# A nanobody against a putative pre-16S rRNA nuclease

Target, a putative pre-16S rRNA nuclease from Bacteroidota: MGRIIAIDYGRKRTGIAATDILQMIANGVATVPSGEVVKYLSDYISREPVDLFVVGLRKQMNNEPSENMKYVEAFVTHLKRTIPSIPVTYYDERFTSVLAHKAMLEGGLKKKKRQDKGLVDEISAVIILQAYLESKKYQL

Starting nanobody: EVQLVESGGGLVQPGRSLTLSCAASGFISSYNRVGWYRQAPGKQRELVAAIVNDKPHYADSVKGRFTISRDNAKNSIYLQMNSLRPEDTALYYCAARKDSSWKAYWGQGTQVTVSS

A model of the two together, with the target as the first chain:
């Protein structure tokens, strides 16, 4: 009965997106410092019903962990300890339109405003959430 | 399983009222999450009003002016829009889904234009 939250966790900054309460549309919510994400999410769920956290996960194409992956896993461990009532799932970005959309976003932003990194992070989280919702649409 | 068709849009002056209707071709009573979304030109689609398990919810921008209702006997969902403002100009969509299903259904939309 609540929203789905997508998290694009980075080393310094994290993008956050959420669905509406009908879980039909994804919108950007915030970009926060990565050290403050769990506190931000704790505050968010006190005000908004949330059913699921979706965390973007990117492995190298040879299926070995990237260096960023260890930071994501540590974040998820902290999140599960702090907010155990809400499930967390990974969304694998390697073989989906998310990588293609992120590449096009990065190229487009080079022509626009490279220094609005907060906007890029929120858009990346929206792309993850949209891809997640679409993957569920076709599974059943 | 369900087709949704919106009606009731049009051109109206600020301060006036419109009622939007969403007729369902299947049993709308099977869908415990129903609502109205809108999309203004150049904007993202946003939820306007919803009924989740018989409880209504509204966007802050429409609280006190809009009322969502459903009539299962008429297989329909309604949006009463009062005190319309130019900012309410948008394509309005009806939507429905079940809690346990990822299948969601959209109507094709009805245009509401609020202008002098």
């Amino acid at each position: 009965m609540g929203r789905i939250i997508a998290i694009d966790y980075g080393r310094k900054r994290t993008g956050i997106a959420a669905t509406d309460i009908l879980q039909m549309i994804a919108n950007g919510v915030a970009t926060v410092p990565s050290g403050e994400v769990v506190k931000y999410l704790s505050d968010y769920i006190s005000r908004e019903p949330v059913d699921l956290f979706v965390v973007g996960l990117r492995k190298q194409m040879n299926n070995e962990p990237s260096e960023n992956m260890k930071y994501v896993e540590a974040f998820v461990t902290h999140l599960k300890r702090t907010i155990p009532s809400i499930p967390v799932t990974y969304y694998d970005e390697r073989f989906t339109s998310v990588l293609a959309h992120k590449a096009m976003l990065e190229g487009g932003l080079k022509k626009k405003k490279r220094q609005d990194k907060g906007l890029v992070d929120e858009i990346s989280a929206v792309i993850i959430l949209q891809a997640y919702l679409e993957s569920k649409k076709y599974q059943l | 399983e369900v087709q949704l068709v919106e009606s009731g849009g049009g051109l109206v002056q600020p301060g006036r009222s419109l009622t939007l209707s969403c007729a369902a071709s299947g049993f709308i009573s099977s869908y415990n999450r129903v609502g109205w979304y809108r999309q203004a030109p150049g904007k993202q689609r946003e939820l306007v009003a919803a009924i989740v398990n018989d409880k209504p919810h509204y966007a802050d921008s429409v609280k006190g002016r809009f009322t969502i209702s459903r009539d299962n006997a008429k297989n329909s969902i309604y949006l009463q829009m009062n005190s319309l403002r130019p900012e309410d100009t948008a394509l309005y969509y009806c939507a429905a889904r079940k809690d346990s299903s990822w299948k969601a259904y959209w109507g094709q939309g009805t245009q509401v234009t609020v202008s002098s």

The site centres on a target loop, Asp20 to Ile25, rich in hydrophobic side chains. The binder's framework residues Tyr37, Arg45, Leu47 and Trp106 rest against it, as do Ala50 and His57 of CDR2. CDR1 also reaches target Met1, and CDR3 reaches Ile4 in a target strand and Lys136 in a helix.

Numbering is sequential along each chain, with no antibody scheme applied. All structures and binding effects here are computed predictions, not experimental findings.

## CDR3 at the loop and helix

Problem 1. Does changing binder Arg97 to His give tighter binding than the starting design?

Solution. No, predicted binding is less tight. Histidine keeps the hydrogen bond to the backbone of target Leu22 and adds contact with Met24, so the contacts do not explain the loss.

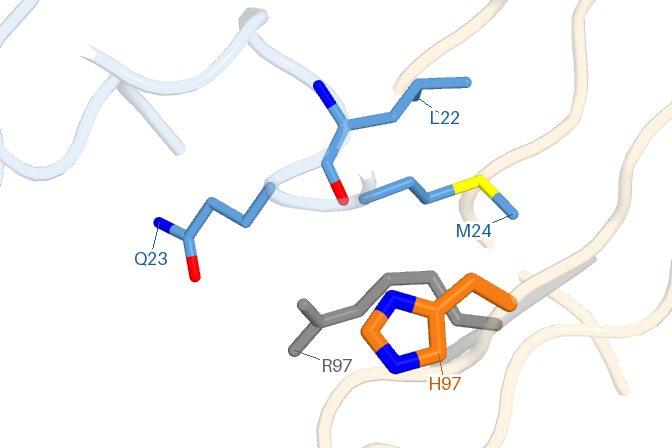
Arg97 to His, with the old side chain gray, the new one orange, and target Leu22, Gln23 and Met24 blue. Each close-up shows one of several predicted models, with close polar atoms joined by dashes; the description keeps to bonds found in a majority of the models.

Problem 2. Is binder Lys103 to Met affinity-enhancing, affinity-reducing or affinity-neutral?

Solution. Affinity-enhancing in the prediction, and this variant becomes the current lead. Either side chain only grazes target Leu140. Elsewhere, binder Arg33 gains a salt bridge to target Asp51, a hydrogen bond to the Gly2 backbone and contact with Gln23, while binder Gln44 loses its bond to target Asn27. The benefit may be indirect.

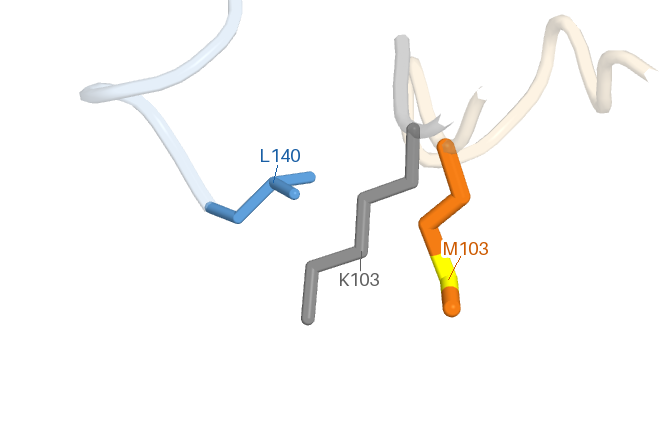
Lys103 to Met, beside target Leu140.

Problem 3. Were the binder to carry Trp102 to Pro, how would it fare against the current lead?

Solution. It is predicted to fare worse. Tryptophan spans target Ile4, Leu133 and Lys136, whereas proline reaches only Lys136. The broad indole ring probably covers a hydrophobic patch that proline leaves exposed.

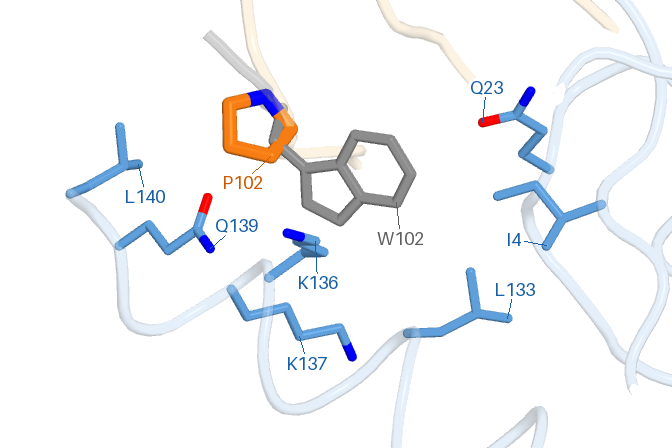
Trp102 to Pro, with target residues including Ile4, Leu133 and Lys136.

Problem 4. Would Arg97 to Trp strengthen the binder's grip?

Solution. No, the modelled grip is far weaker. In the current lead, arginine hydrogen-bonds to target Gln23 and the Leu22 backbone, and lies against Gln23 and Met24. Tryptophan keeps only the Met24 contact, suggesting that bulk cannot replace those bonds.

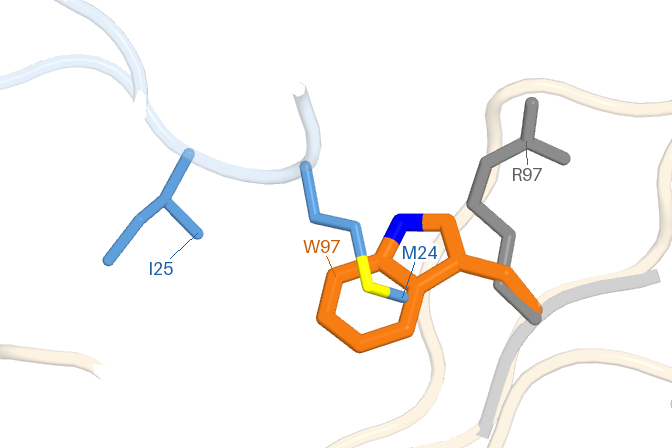
Arg97 to Trp near target Met24 and Ile25, with the old binder laid onto the new pose.

Problem 5. Does the binder hold more tightly with Arg97 to Lys?

Solution. No, it is expected to hold less tightly. Lysine keeps the charge, bonds to the backbone of target Leu22 and Gln23, and touches Met24, but no longer lies against Gln23. Charge alone seems insufficient, and arginine's flat guanidinium group may fit this loop better.

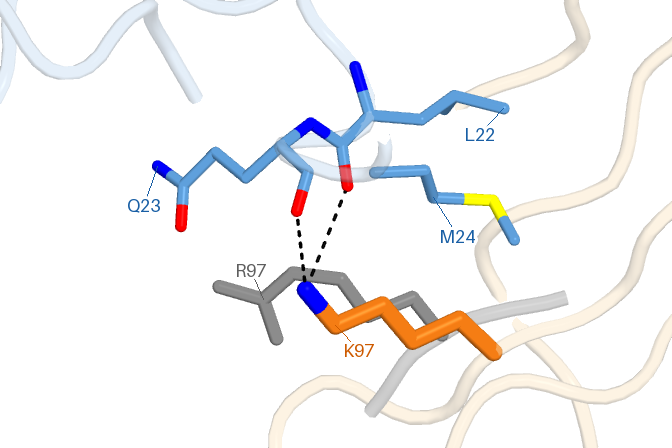
Arg97 to Lys, with target Leu22, Gln23 and Met24.

## CDR1 and the target's N-terminus

Problem 6. Categorise binder Arg33 to Asn: does it enhance, reduce or preserve affinity?

Solution. Predicted affinity is about the same, and the current lead stays. Arginine touches target Met1, Leu22 and Gln23, bonds to the Gly2 and Ile21 backbones, and pairs with Asp51. Asparagine keeps only the Leu22 contact, so that polar network appears to bring little net benefit.

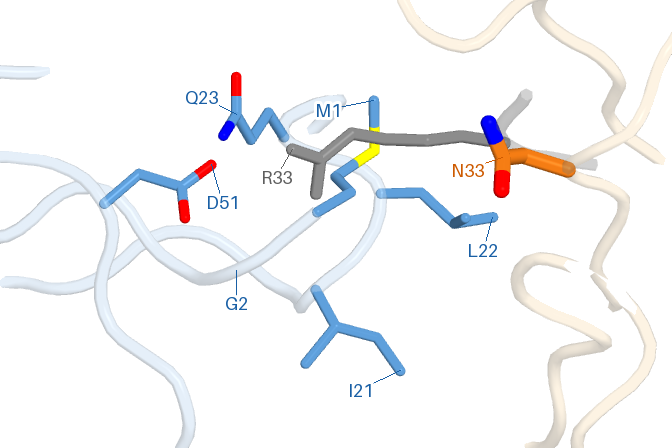
Arg33 to Asn, with target Met1, Gly2, Ile21, Leu22, Gln23 and Asp51.

Problem 7. How would the binder fare with Arg33 to Ser?

Solution. It is modelled as on par with the current lead, which is kept. Serine gives up arginine's bonds and merely brushes target Met1 and Leu22. Exposed polar bonds compete with water, which may explain why losing them costs so little.

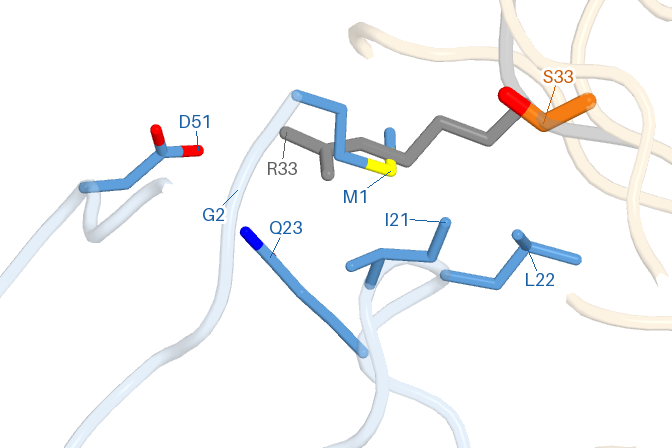
Arg33 to Ser, with target residues including Met1, Leu22 and Asp51.

## Along CDR1 and CDR3

Problem 8. Would Val34 to Asp with Ser101 to Lys strengthen the binder's grip?

Solution. No, the predicted grip weakens. Before and after, position 34 only skims target Leu22, and position 101 target Leu140. Aspartate may disturb the nanobody's own packing, but this round cannot separate the changes.

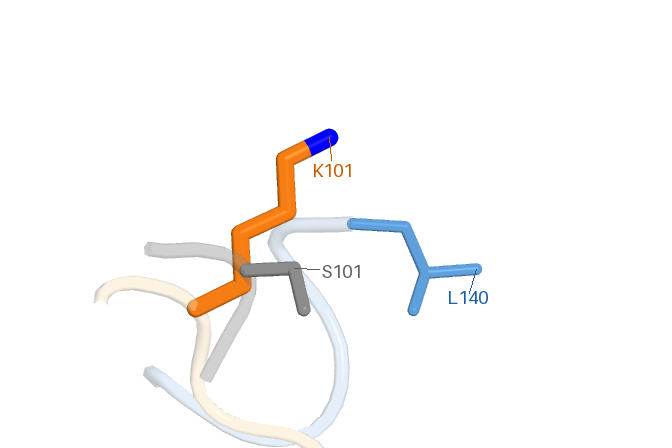
Ser101 to Lys, beside target Leu140.

Problem 9. Does a binder with Asp99 to Trp and Ser101 to Trp bind more tightly than the current lead?

Solution. No, far less tightly in the prediction. Asp99 rests on target Met1, near the like-charged Asp51. Trp99 removes that charge but hardly reaches Met1, and Trp101 loses serine's faint contact with target Leu140. Neither ring finds a surface to cover, though either change could cause the drop.

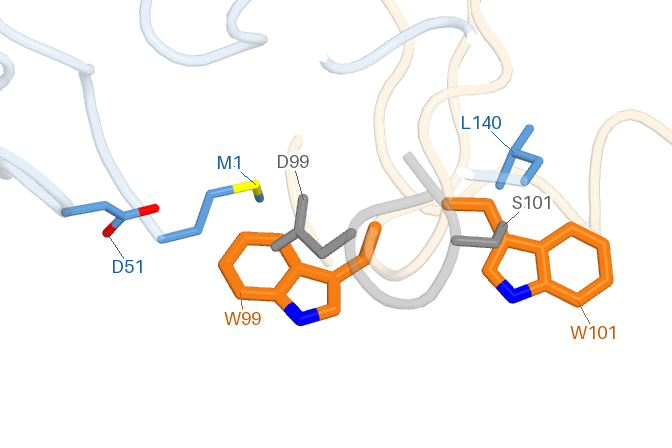
Asp99 to Trp and Ser101 to Trp, with target Met1, Asp51 and Leu140.

Problem 10. Categorise the effect on affinity of binder Val34 to Trp with Tyr105 to Ile.

Solution. The pair is computed to be affinity-reducing. The positions remain marginal to target Leu22 and Met24 respectively. Binder Arg33 loses its bonds to the target backbone, but rounds 6 and 7 suggest these are dispensable, leaving the cause unclear.

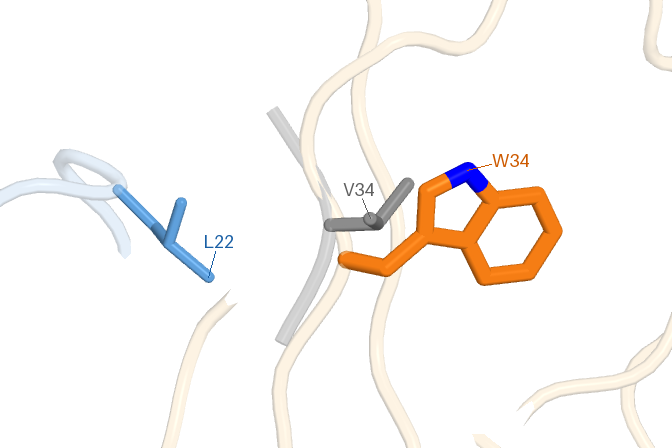
Val34 to Trp, beside target Leu22.

Problem 11. Were the binder to carry Ala95 to Val, how would it fare?

Solution. Worse than the current lead, by prediction. Alanine, at the base of CDR3, lightly touches target Met24, while valine makes no lasting target contact. Its branched side chain may crowd neighbouring binder residues.

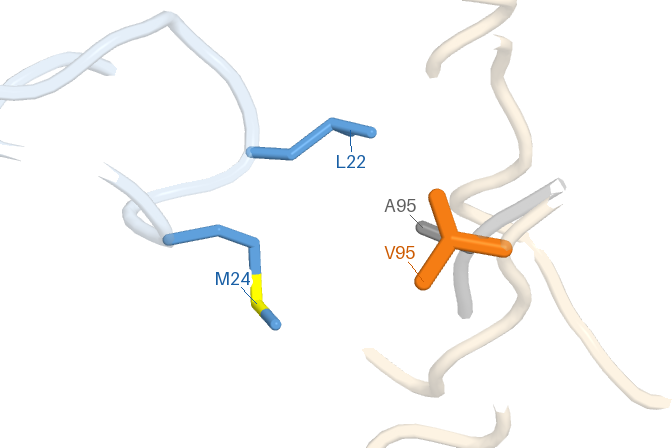
Ala95 to Val, with target Leu22 and Met24.

Problem 12. Would Tyr105 to Val strengthen the binder's hold?

Solution. No, the modelled hold weakens. Both residues scarcely meet target Met24, but binder Ala50 loses contact with target Ile21, and binder Arg97 no longer lies against target Gln23. Tyrosine may help by supporting the shape of CDR3.

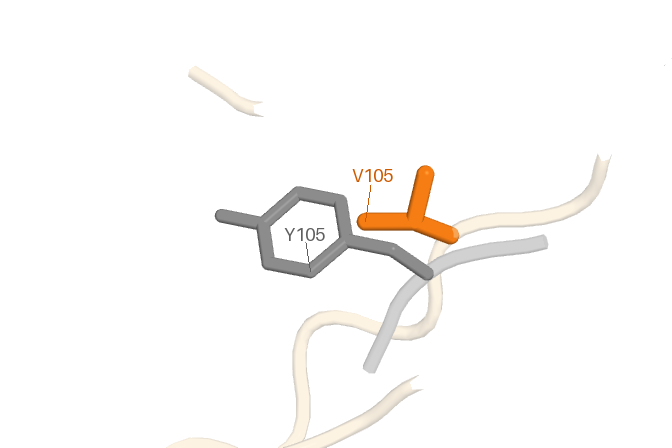
Tyr105 to Val, with no target residue close enough to draw.

Problem 13. Does changing binder Gly35 to Ile tighten binding?

Solution. No, predicted binding is far weaker. Glycine sits just within reach of target Leu22. The variant cannot be placed reliably on the target, so its contacts are unknown. A bulky side chain here plausibly takes space that the target loop needs.

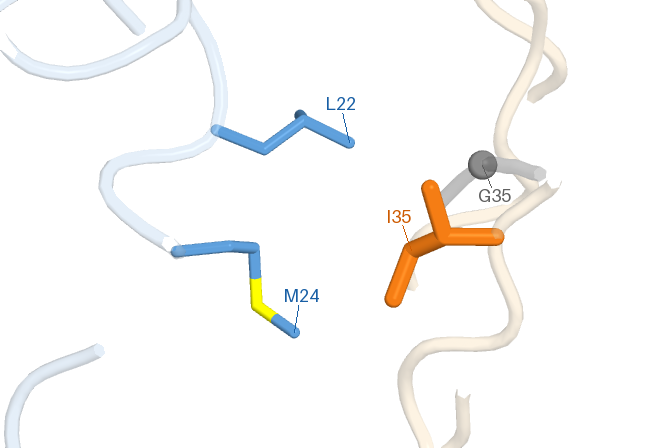
Gly35 to Ile, with target Leu22 and Met24.

Problem 14. Is binder Trp102 to Asp affinity-enhancing, affinity-reducing or affinity-neutral?

Solution. Strongly affinity-reducing in the prediction. Contacts with target Ile4, Leu133 and Lys136 vanish, and aspartate finds no stable partner despite the nearby lysines. As with proline, the likely cause is lost hydrophobic cover.

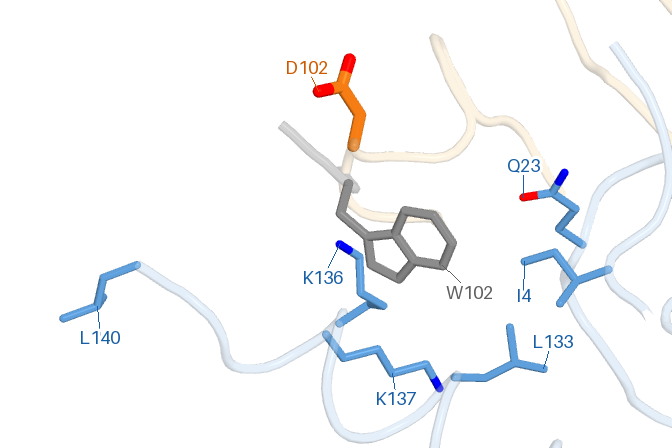
Trp102 to Asp, with target residues including Ile4, Leu133, Lys136 and Lys137.

Problem 15. How would the binder fare with Asp99 to Ser and Ala104 to Gly?

Solution. It is predicted to fare better, and both changes join Met103 in the current lead. Ser99 gives up contact with target Met1 but removes a negative charge near Asp51, while Gly104 retains little of alanine's contact with target Met24. Binder Gln44 and Arg45 gain hydrogen bonds to target Asn27. Reduced repulsion or a more flexible backbone could help, but neither change is tested alone.

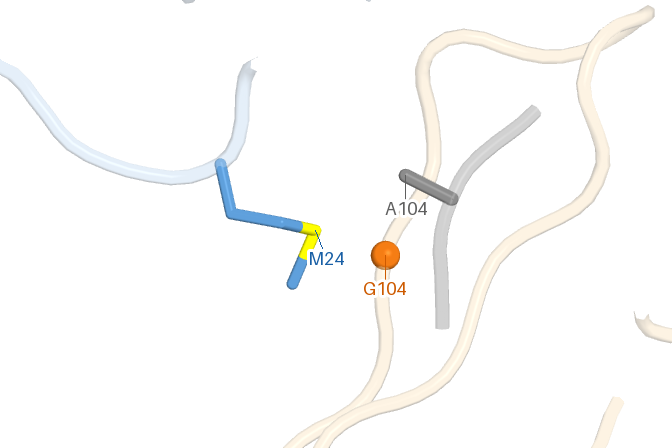
Ala104 to Gly, beside target Met24.

## Around target Leu22

Problem 16. Would Arg33 to Leu strengthen the binder's grip?

Solution. Yes, the predicted grip strengthens, and this variant becomes the current lead. Going into this round, arginine simply rests against target Met1 and Leu22, without its earlier polar bonds. Leucine makes the same contacts, probably suiting these nonpolar partners better because it carries no charge.

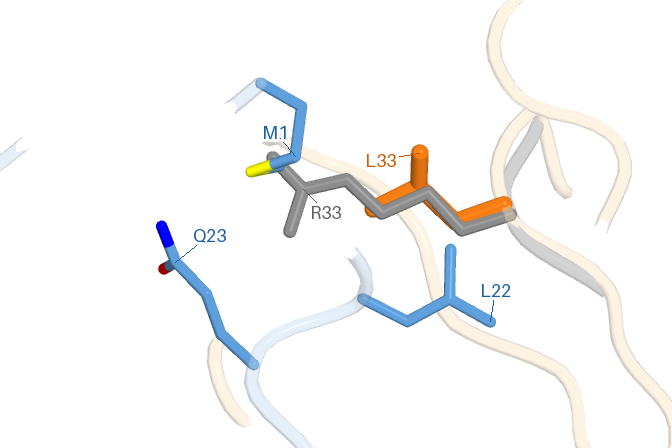
Arg33 to Leu, with target Met1, Leu22 and Gln23.

Problem 17. Does a binder with Gly35 to Phe and Arg97 to Leu bind more tightly than the current lead?

Solution. No, it is expected to bind far less tightly. No dependable complex emerges, so explanations are tentative. Phenylalanine adds bulk where glycine borders target Leu22, and leucine's side chain cannot reproduce arginine's hydrogen bond to that residue's backbone. Either or both may be responsible.

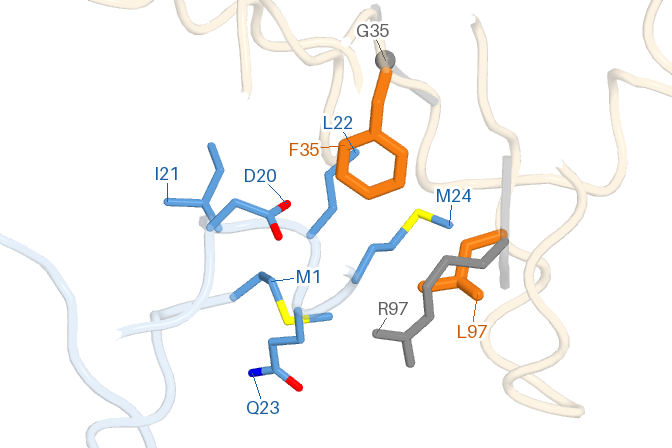
Gly35 to Phe and Arg97 to Leu, laid onto the earlier design's pose, with target Met1 and Asp20 through Met24.

## The whole interface

The best design carries Arg33 to Leu, Asp99 to Ser, Lys103 to Met and Ala104 to Gly. It is predicted to bind far better than the start, with a confidently modelled interface.

Its sequence: EVQLVESGGGLVQPGRSLTLSCAASGFISSYNLVGWYRQAPGKQRELVAAIVNDKPHYADSVKGRFTISRDNAKNSIYLQMNSLRPEDTALYYCAARKSSSWMGYWGQGTQVTVSS

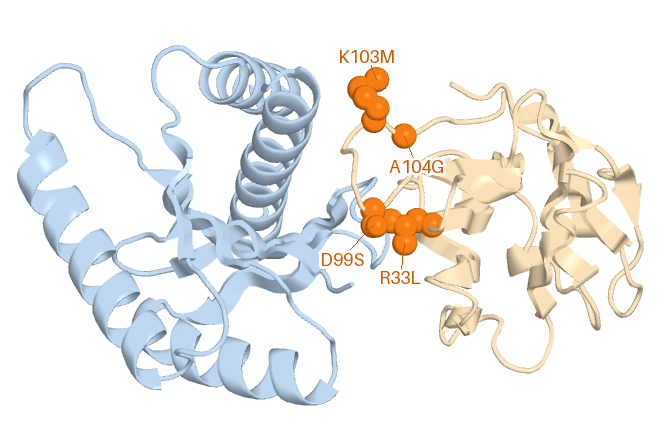
The final complex, with the target pale blue, the binder pale orange and side chains that differ from the start as orange spheres.

The predictions favor a largely hydrophobic cradle for the target loop, built from binder Tyr37, Leu47, Ala50, His57 and Trp106. Hydrogen bonds link binder Tyr37 to target Asp20, and binder Gln44 and Arg45 to target Asn27. These positions are never varied, so their roles rest on modelled contacts alone.

Among the binder positions varied, the predictions favor arginine at 97 for the loop backbone, tryptophan at 102 for the patch between strand and helix, and leucine at 33 for target Met1 and Leu22. They also favor methionine at 103, which meets target Lys137 in the best design, and Ser99 together with Gly104.

They disfavor bulk at binder positions 35 and 95, paired tryptophans at 99 and 101, and losing Tyr105. Replacing Val34 also looks risky, though it is tested only alongside other changes. A residue that hardly contacts this target is not necessarily free to change.